Substitutions in a nanobody directed at a Spirochaetales LuxR-family two-component transcriptional regulator

Target sequence: MAKTFYIVDDHELLRIGTISFIEKKSDWICKGNAGTPESELSDLALLSGGNMLPDLVISDLNFSGDDAGFDFIAKLHTLYPELKIIVYSMFFSAGMVQTAIQNGAAGYISKNAPSDELIECMENAFVQKELRENLVKFNSFTDALTQREKQVMALILQNLSNMQIAEKLQIRQRAVENYISSIYEKTGINDKKEFISQFGK

Starting nanobody (VHH) sequence: EVQLVESGGGLVKPGGSLRLSCAASGFTLSSYVMFWFRQAPGKEREFVSAIAPGGGTNYADSVKGRFTISRDNAKNSLYLQMNSLRAEDTAVYYCVTAGLSPYGFKYYWGQGTLVTVSS

Structure prediction before any mutation:
């Protein structure tokens, strides 16, 4: 039986081109598309009410400068637990992948990828749910951090400056800079504000 | 290139034991959640066990107490010790991980190794 998908992305030409590619190169059938999360929610509610919910959604993370994409993935996963969600984004890092998975995504792929890898990502979204559940349960980028790095990370999340962290841990500011650089490399994020957004509460 | 190669499958009598190995290349195995899955003839793939970078483990109820997942970081290898084998354990066993590729998040599956439990 042919699988069905829905795509949400604020870039209309990309949406249309992606739909055309997928339908030409596979047995997947598009059930709709939207430029905004709100339009997608309305469409999915109608489809769900008719017992025609798509098998998978291809979702962007950024909608008109709004960075609510991860929260939207979490909302879809809560509303439709059997719906598979893959992220299709210009941006990619280890931290973004981890957050997407924690919020219910079953896959993550860059818009820079070869187009046939998108179809592979879509097929891989239907592997056993225990893969995602254990990745959520066990796969924490913070568990790869050393004890000192964990101490530094905790102070970053409290919004302390490098000087304040150095004073609190009684180490040189250069050492704090080195720990922060290592933490950012391991988490895939290199901006303090974004780091607090991704790993803070 | 990420590769996972399973070995150690074979024919074993009920009640017997077998140890499966998975050699990993192209990544550091200890940095990722590693999995065993299996597929019996005519059935869907099913979860067997997982081991996390921190050493935490998880097991399917059907194998808990009989199977033990482990790894050897120096050899970059994953293991599954299977004891008290039953006919229902007959399957192709797969080593699996999820990791980053140049373009995103990808699942990597080995080719599998056949375990047959029969009199």
């Amino acid at each position: 039986m042919a699988k069905t998908f829905y795509i949400v992305d604020d870039h209309e030409l990309l949406r249309i081109g992606t739909i055309s590619f997928i339908e030409k190169k596979s047995d997947w059938i598009c059930k709709g598309n939207a430029g905004t999360p709100e339009s997608e929610l309305s469409d999915l509610a109608l489809l769900s009410g008719g017992n025609m919910l798509p098998d998978l959604v291809i979702s962007d993370l950024n909608f008109s400068g709004d960075d609510a994409g991860f929260d939207f993935i979490a909302k879809l996963h809560t509303l439709y637990p059997e719906l598979k969600i893959i992220v299709y984004s210009m941006f990619f890092s280890a931290g973004m992948v981890q957050t997407a998975i924690q919020n219910g995504a079953a896959g993550y792929i860059s818009k820079n990828a070869p187009s046939d890898e998108l179809i592979e990502c879509m097929e891989n979204a239907f592997v056993q749910k225990e893969l995602r559940e254990n990745l959520v349960k066990f796969n924490s980028f913070t568990d790869a951090l050393t004890q000192r790095e964990k101490q530094v990370m905790a102070l970053i999340l409290q919004n302390l400056s490098n000087m304040q962290i150095a004073e609190k841990l009684q180490i040189r500011q250069r050492a704090v800079e080195n720990y922060i650089s290592s933490i950012y490399e391991k988490t895939g994020i290199n901006d303090k504000k974004e780091f607090i957004s991704q790993f803070g509460k | 290139e990420v590769q996972l190669v399973e070995s150690g499958g074979g024919l074993v009598k009920p009640g017997g034991s077998l140890r499966l190995s998975c050699a990993a290349s192209g990544f550091t195995l200890s940095s990722y959640v590693m999995f065993w899955f299996r597929q019996a003839p005519g059935k869907e793939r099913e979860f067997v066990s997982a081991i996390a970078p921190g050493g935490g483990t998880n097991y399917a109820d059907s194998v808990k107490g009989r199977f033990t997942i482990s790894r050897d970081n120096a050899k970059n290898s994953l293991y599954l010790q299977m004891n008290s084998l039953r006919a229902e354990d007959t399957a192709v066993y797969y080593c699996v991980t999820a990791g980053l590729s140049p373009y995103g998040f990808k699942y990597y599956w080995g080719q599998g190794t056949l375990v047959t439990v029969s009199s």

The site on the regulator combined a helical surface, including L131, N134, L135 and F138, with a strand running from G107 to S110 and a hydrophobic patch around V97. The binder's CDR1, CDR2 and framework covered the helical surface, while its CDR3 reached the patch and paired with the strand through backbone hydrogen bonds. Residues are numbered sequentially along each chain, not by an antibody scheme. Nothing was measured in the laboratory, and all structures and effects on binding were computed.

The first design, A52G/T57V in CDR2, was predicted to be advantageous relative to the starting nanobody. Removing the methyl group at position 52 reduced its packing against target F138 to a graze, and V57 brushed target K137 and F138, where threonine had brushed only F138. Binder Y107 traded target N124 for L135, and binder W109 left target V127. These contacts did not clearly explain the gain, and neither substitution could be credited alone. The pair was kept as the baseline, the best design so far, on which further substitutions were made.

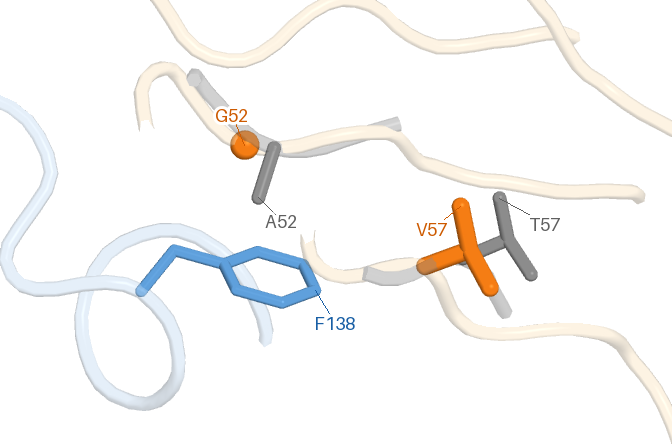
A52G/T57V is shown beside target F138, with old side chains in gray, new ones in orange and target residues in blue. Only one of the repeated predictions is pictured each time, with dashes for its possible hydrogen bonds; the text goes by what most predictions agree on, which may be fewer bonds.

G56I, also in CDR2, was predicted to be severely damaging. Isoleucine rested against target F138, which glycine had only skimmed, but binder N58 lost its own packing there. The branched side chain may have displaced its neighbor or strained a loop that relied on glycine's flexibility.

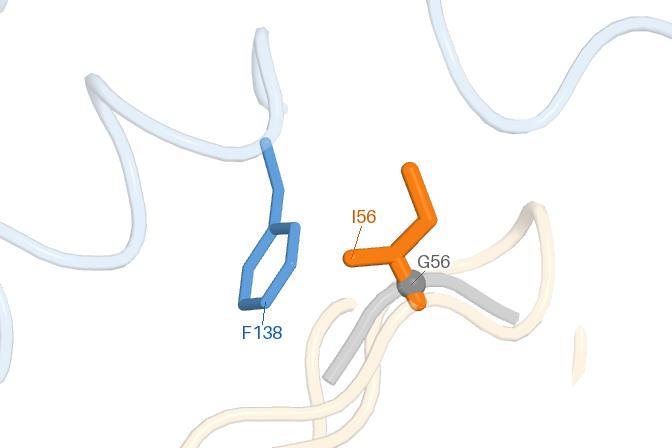
G56I is shown with target F138.

For G52Y, the prediction was one of heavy damage. Glycine had lain at the edge of target F138, whereas with tyrosine the nanobody could not be placed reliably. There may have been too little room for an aromatic ring in this part of CDR2.

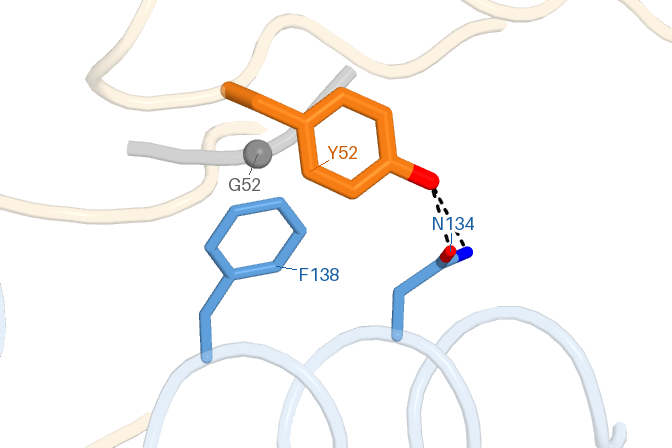
G52Y is shown with target N134 and F138.

In CDR3, G104F was predicted to be highly damaging. Glycine had made only glancing contact with target F92, Y108 and I109, while phenylalanine lay against I109, E117 and E120. Binder F105 gained target F141, and binder Y107 lost target L135. Pressing a nonpolar ring against two carboxylates, which favor water or polar partners, plausibly cost more than the new packing returned.

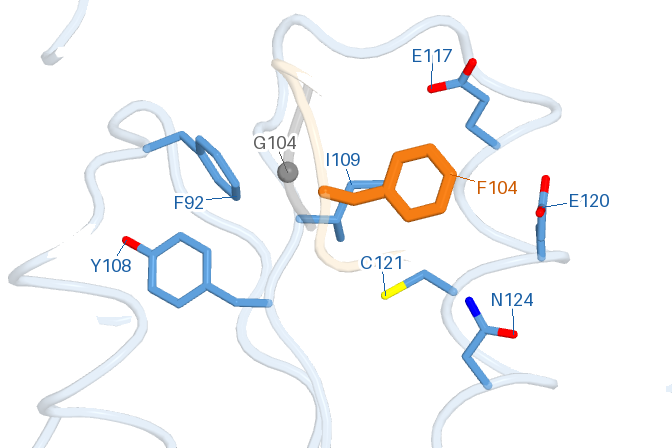
G104F is shown among target F92, Y108, I109, E117, E120, C121 and N124.

The CDR1 substitution F35R was also expected to be very damaging. Phenylalanine had covered target L131, N134 and L135, and the arginine design had no dependable modelled complex. Burying a charge against two leucines was a likely obstacle.

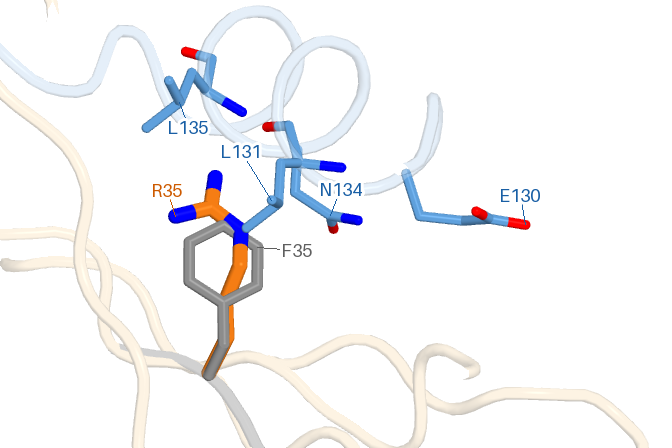
F35R is laid onto the earlier design's pose, with target E130, L131, N134 and L135.

A50S/K106T, spanning CDR2 and CDR3, was predicted to be strongly damaging. Serine preserved alanine's packing against target N134 and added a hydrogen bond to it. Threonine, however, gave up lysine's salt bridge to target E120 and found no lasting partner, while binder Y107 moved from target L135 back to N124. The lost charge pair could have contributed, but the two substitutions were not tested separately.

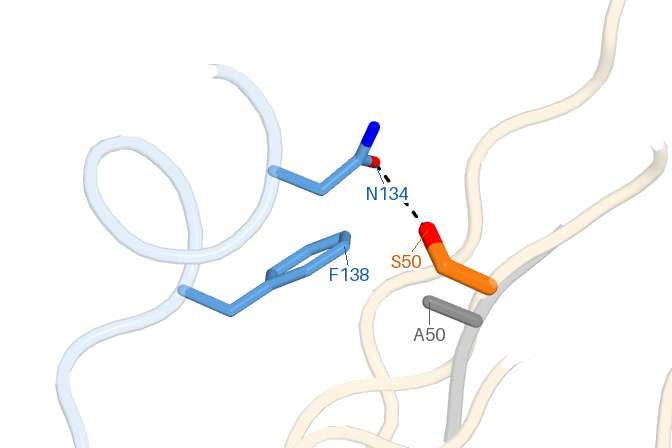
A50S is shown with target N134 and F138.

Severe damage was predicted for G52T. In place of glycine's light touch on target F138, there was no trustworthy bound arrangement to inspect. Together with the tyrosine result, this suggested that position 52 could accommodate only the smallest residues.

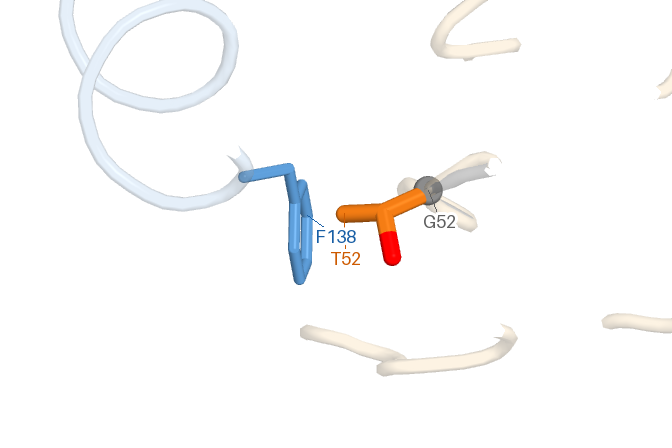
G52T is overlaid on the earlier design's pose, next to target F138.

F35D/F105Y, in CDR1 and CDR3, was computed to be greatly damaging. The short, charged aspartate still reached target L131 but lost N134 and L135. Tyrosine at 105 kept the backbone hydrogen bond to target Y108 and the contact with V97, but lost I101. Both substitutions brought polar groups to hydrophobic surfaces, so either could have been responsible.

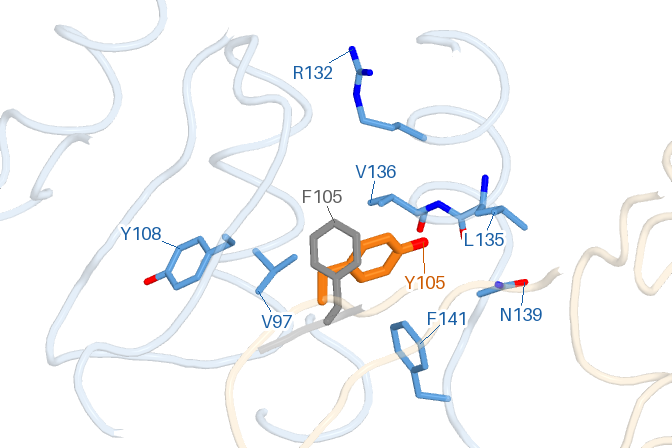
F105Y is shown with target V97, Y108, R132, L135, V136, N139 and F141.

Combining CDR1 and CDR3 changes in V33W/P102Y gave a design predicted to be badly damaged. Valine had sat against target L135, F138 and S140. Tryptophan kept the first two, extended to target F199 and G200, and formed hydrogen bonds with N139 and F199. Position 102 only grazed target F92 before and after. The nanobody shifted, bringing its Y32 to target N139, T142 and D143, while its F35 lost target N134 and its F37 and R45 lost target Q128. The new contacts apparently did not compensate for those given up.

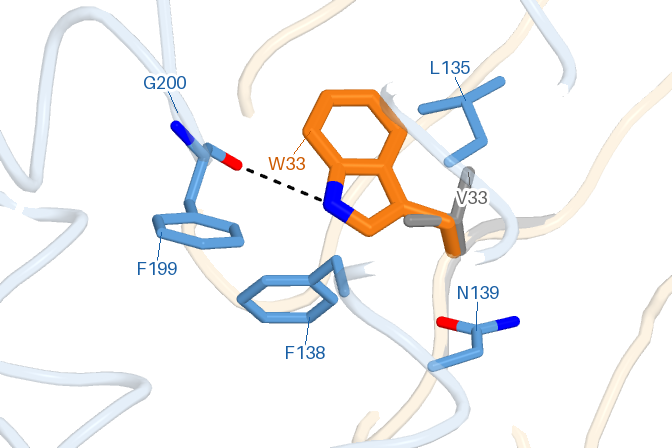
V33W is shown with the old binder laid onto the new pose, near target L135, F138, N139, F199 and G200.

G104E in CDR3 was predicted to be advantageous and joined A52G/T57V in the baseline. Where glycine had scarcely met the target, glutamate packed against I109, although its charge lay near target E117 and E120. The packing of its flexible methylene groups may have outweighed the repulsion, and its polar tip could probably stay hydrated where the phenylalanine ring had been unsuitable.

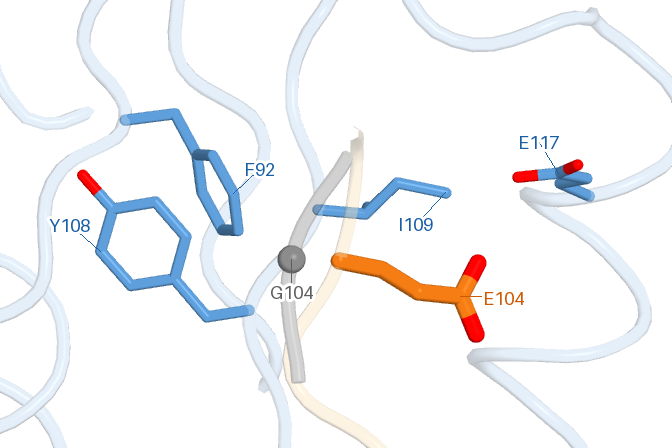
G104E is shown with target F92, Y108, I109 and E117.

Against this baseline, V33H/Y107I was predicted to be severely damaging. CDR1 V33 had contacted target L135, F138 and S140, and CDR3 Y107 had lain across target V127 and L131. The altered nanobody could not be positioned with any certainty, so contacts could not show whether the more polar histidine or the loss of the tyrosine ring mattered more.

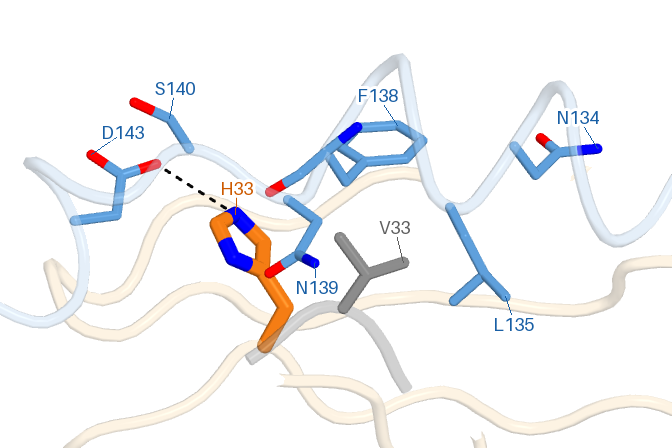
V33H is shown with target N134, L135, F138, N139, S140 and D143.

A strongly damaging effect was likewise predicted for S31Y/A50N. S31 in CDR1 had lacked a consistent target partner, and A50 in CDR2 had fitted against target N134. Both replacements added bulk, but no reliable complex emerged and the cause remained unresolved.

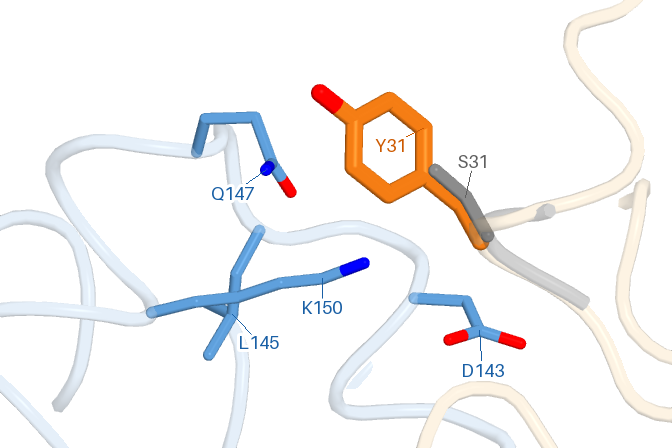
S31Y is laid onto the earlier design's pose, with target D143, L145, Q147 and K150.

The prediction for F105L in CDR3 was advantageous, and it was carried into the baseline. Leucine retained the backbone hydrogen bond to target Y108 and the packing against V97, exchanging I101 and L135 for F141. Elsewhere, binder P53 lost a contact with target D143. A smaller but still hydrophobic side chain may have fitted more easily beside the paired strands.

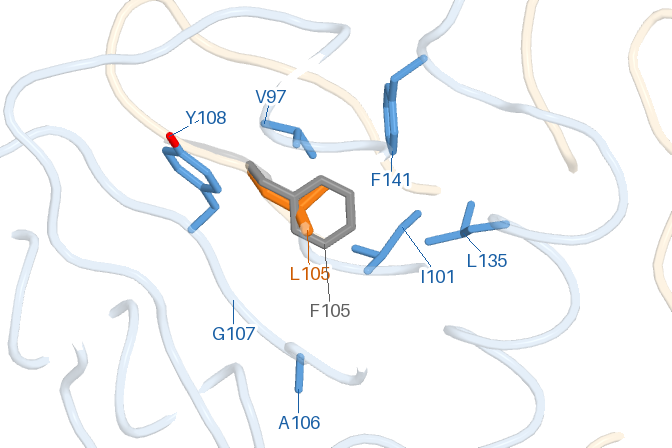
F105L is shown among target V97, I101, A106, G107, Y108, L135 and F141.

V33D/E104G was predicted to be highly damaging. Aspartate in CDR1 stayed against target L135 and F138 and added a hydrogen bond to S140, while the return to glycine in CDR3 removed the packing against target I109. The nanobody moved: its P53 and V96 gained target S140 and L131, respectively, its Y103 stopped packing against target S110, and its Y107 lost a hydrogen bond to the backbone of target A106. The design undid an earlier gain, and a charge beside hydrophobic residues may have added to the cost.

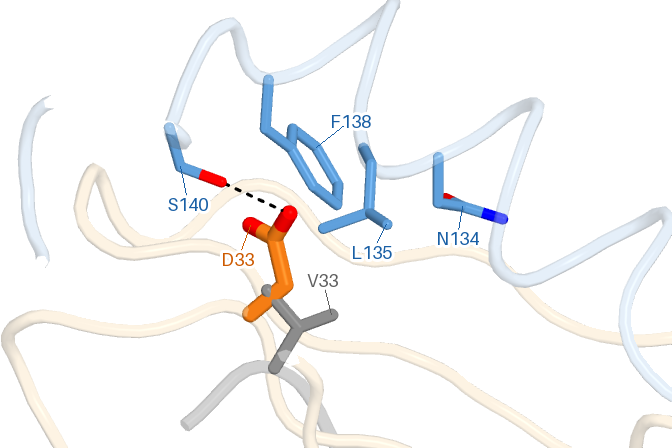
V33D is shown with target N134, L135, F138 and S140.

E104Q was predicted to be tolerated, with essentially no change, and the baseline kept glutamate. Glutamine preserved the contact with target I109 and replaced the like-charge approach to target E117 with hydrogen bonds to E117 and E120. That these brought no clear benefit suggested that the shared length and packing of the two polar side chains mattered more than charge.

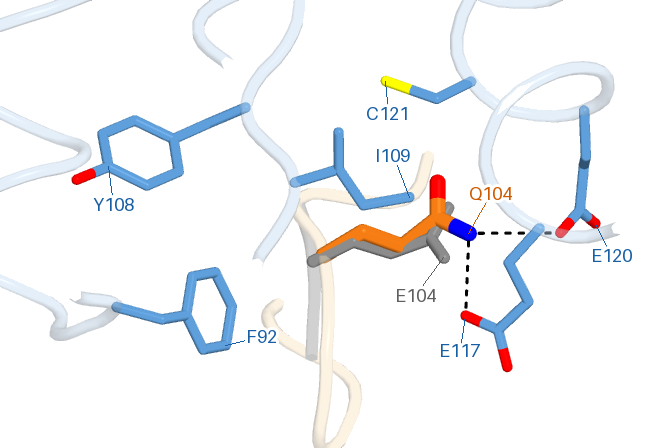
E104Q is shown with target F92, Y108, I109, E117, E120 and C121.

The best design overall was A52G/T57V/G104E/F105L. Together, these substitutions were predicted to be highly advantageous relative to the start, and the interface was modelled with confidence.

Final nanobody sequence: EVQLVESGGGLVKPGGSLRLSCAASGFTLSSYVMFWFRQAPGKEREFVSAIGPGGGVNYADSVKGRFTISRDNAKNSLYLQMNSLRAEDTAVYYCVTAGLSPYELKYYWGQGTLVTVSS

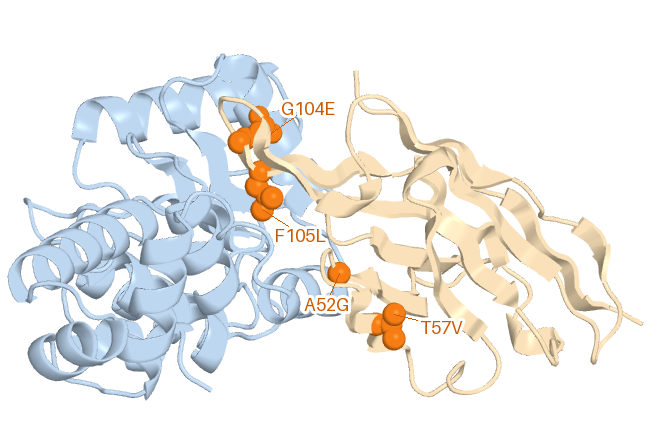
The final complex is shown with the target in pale blue, the binder in pale orange and the side chains that differ from the start as orange spheres.

For this target, the predictions favored a CDR3 that paired with the strand, through backbone hydrogen bonds from binder Y103 and L105 to target S110 and Y108. Binder L100 and L105 supplied nonpolar side chains for target V97 and F141, and position 104 did best with a long, flexible polar residue, glutamate or glutamine, against target I109. On the helical surface, the favored design kept binder V33, F35, F37 and Y107 over the hydrophobic stretch formed by target L131, L135 and F138, with hydrogen bonds from binder N58 to target N134 and from binder R45 to target Q128. In CDR2, it had small residues: alanine at 50 and glycine at 52 and 56. The predictions disfavored added bulk at 52 or 56, charge at 35 and an aromatic ring at 104. On the weaker evidence of paired substitutions, they also argued for leaving binder V33, A50, K106 and Y107 unchanged, and against gaining contacts at the price of shifting the nanobody on its site.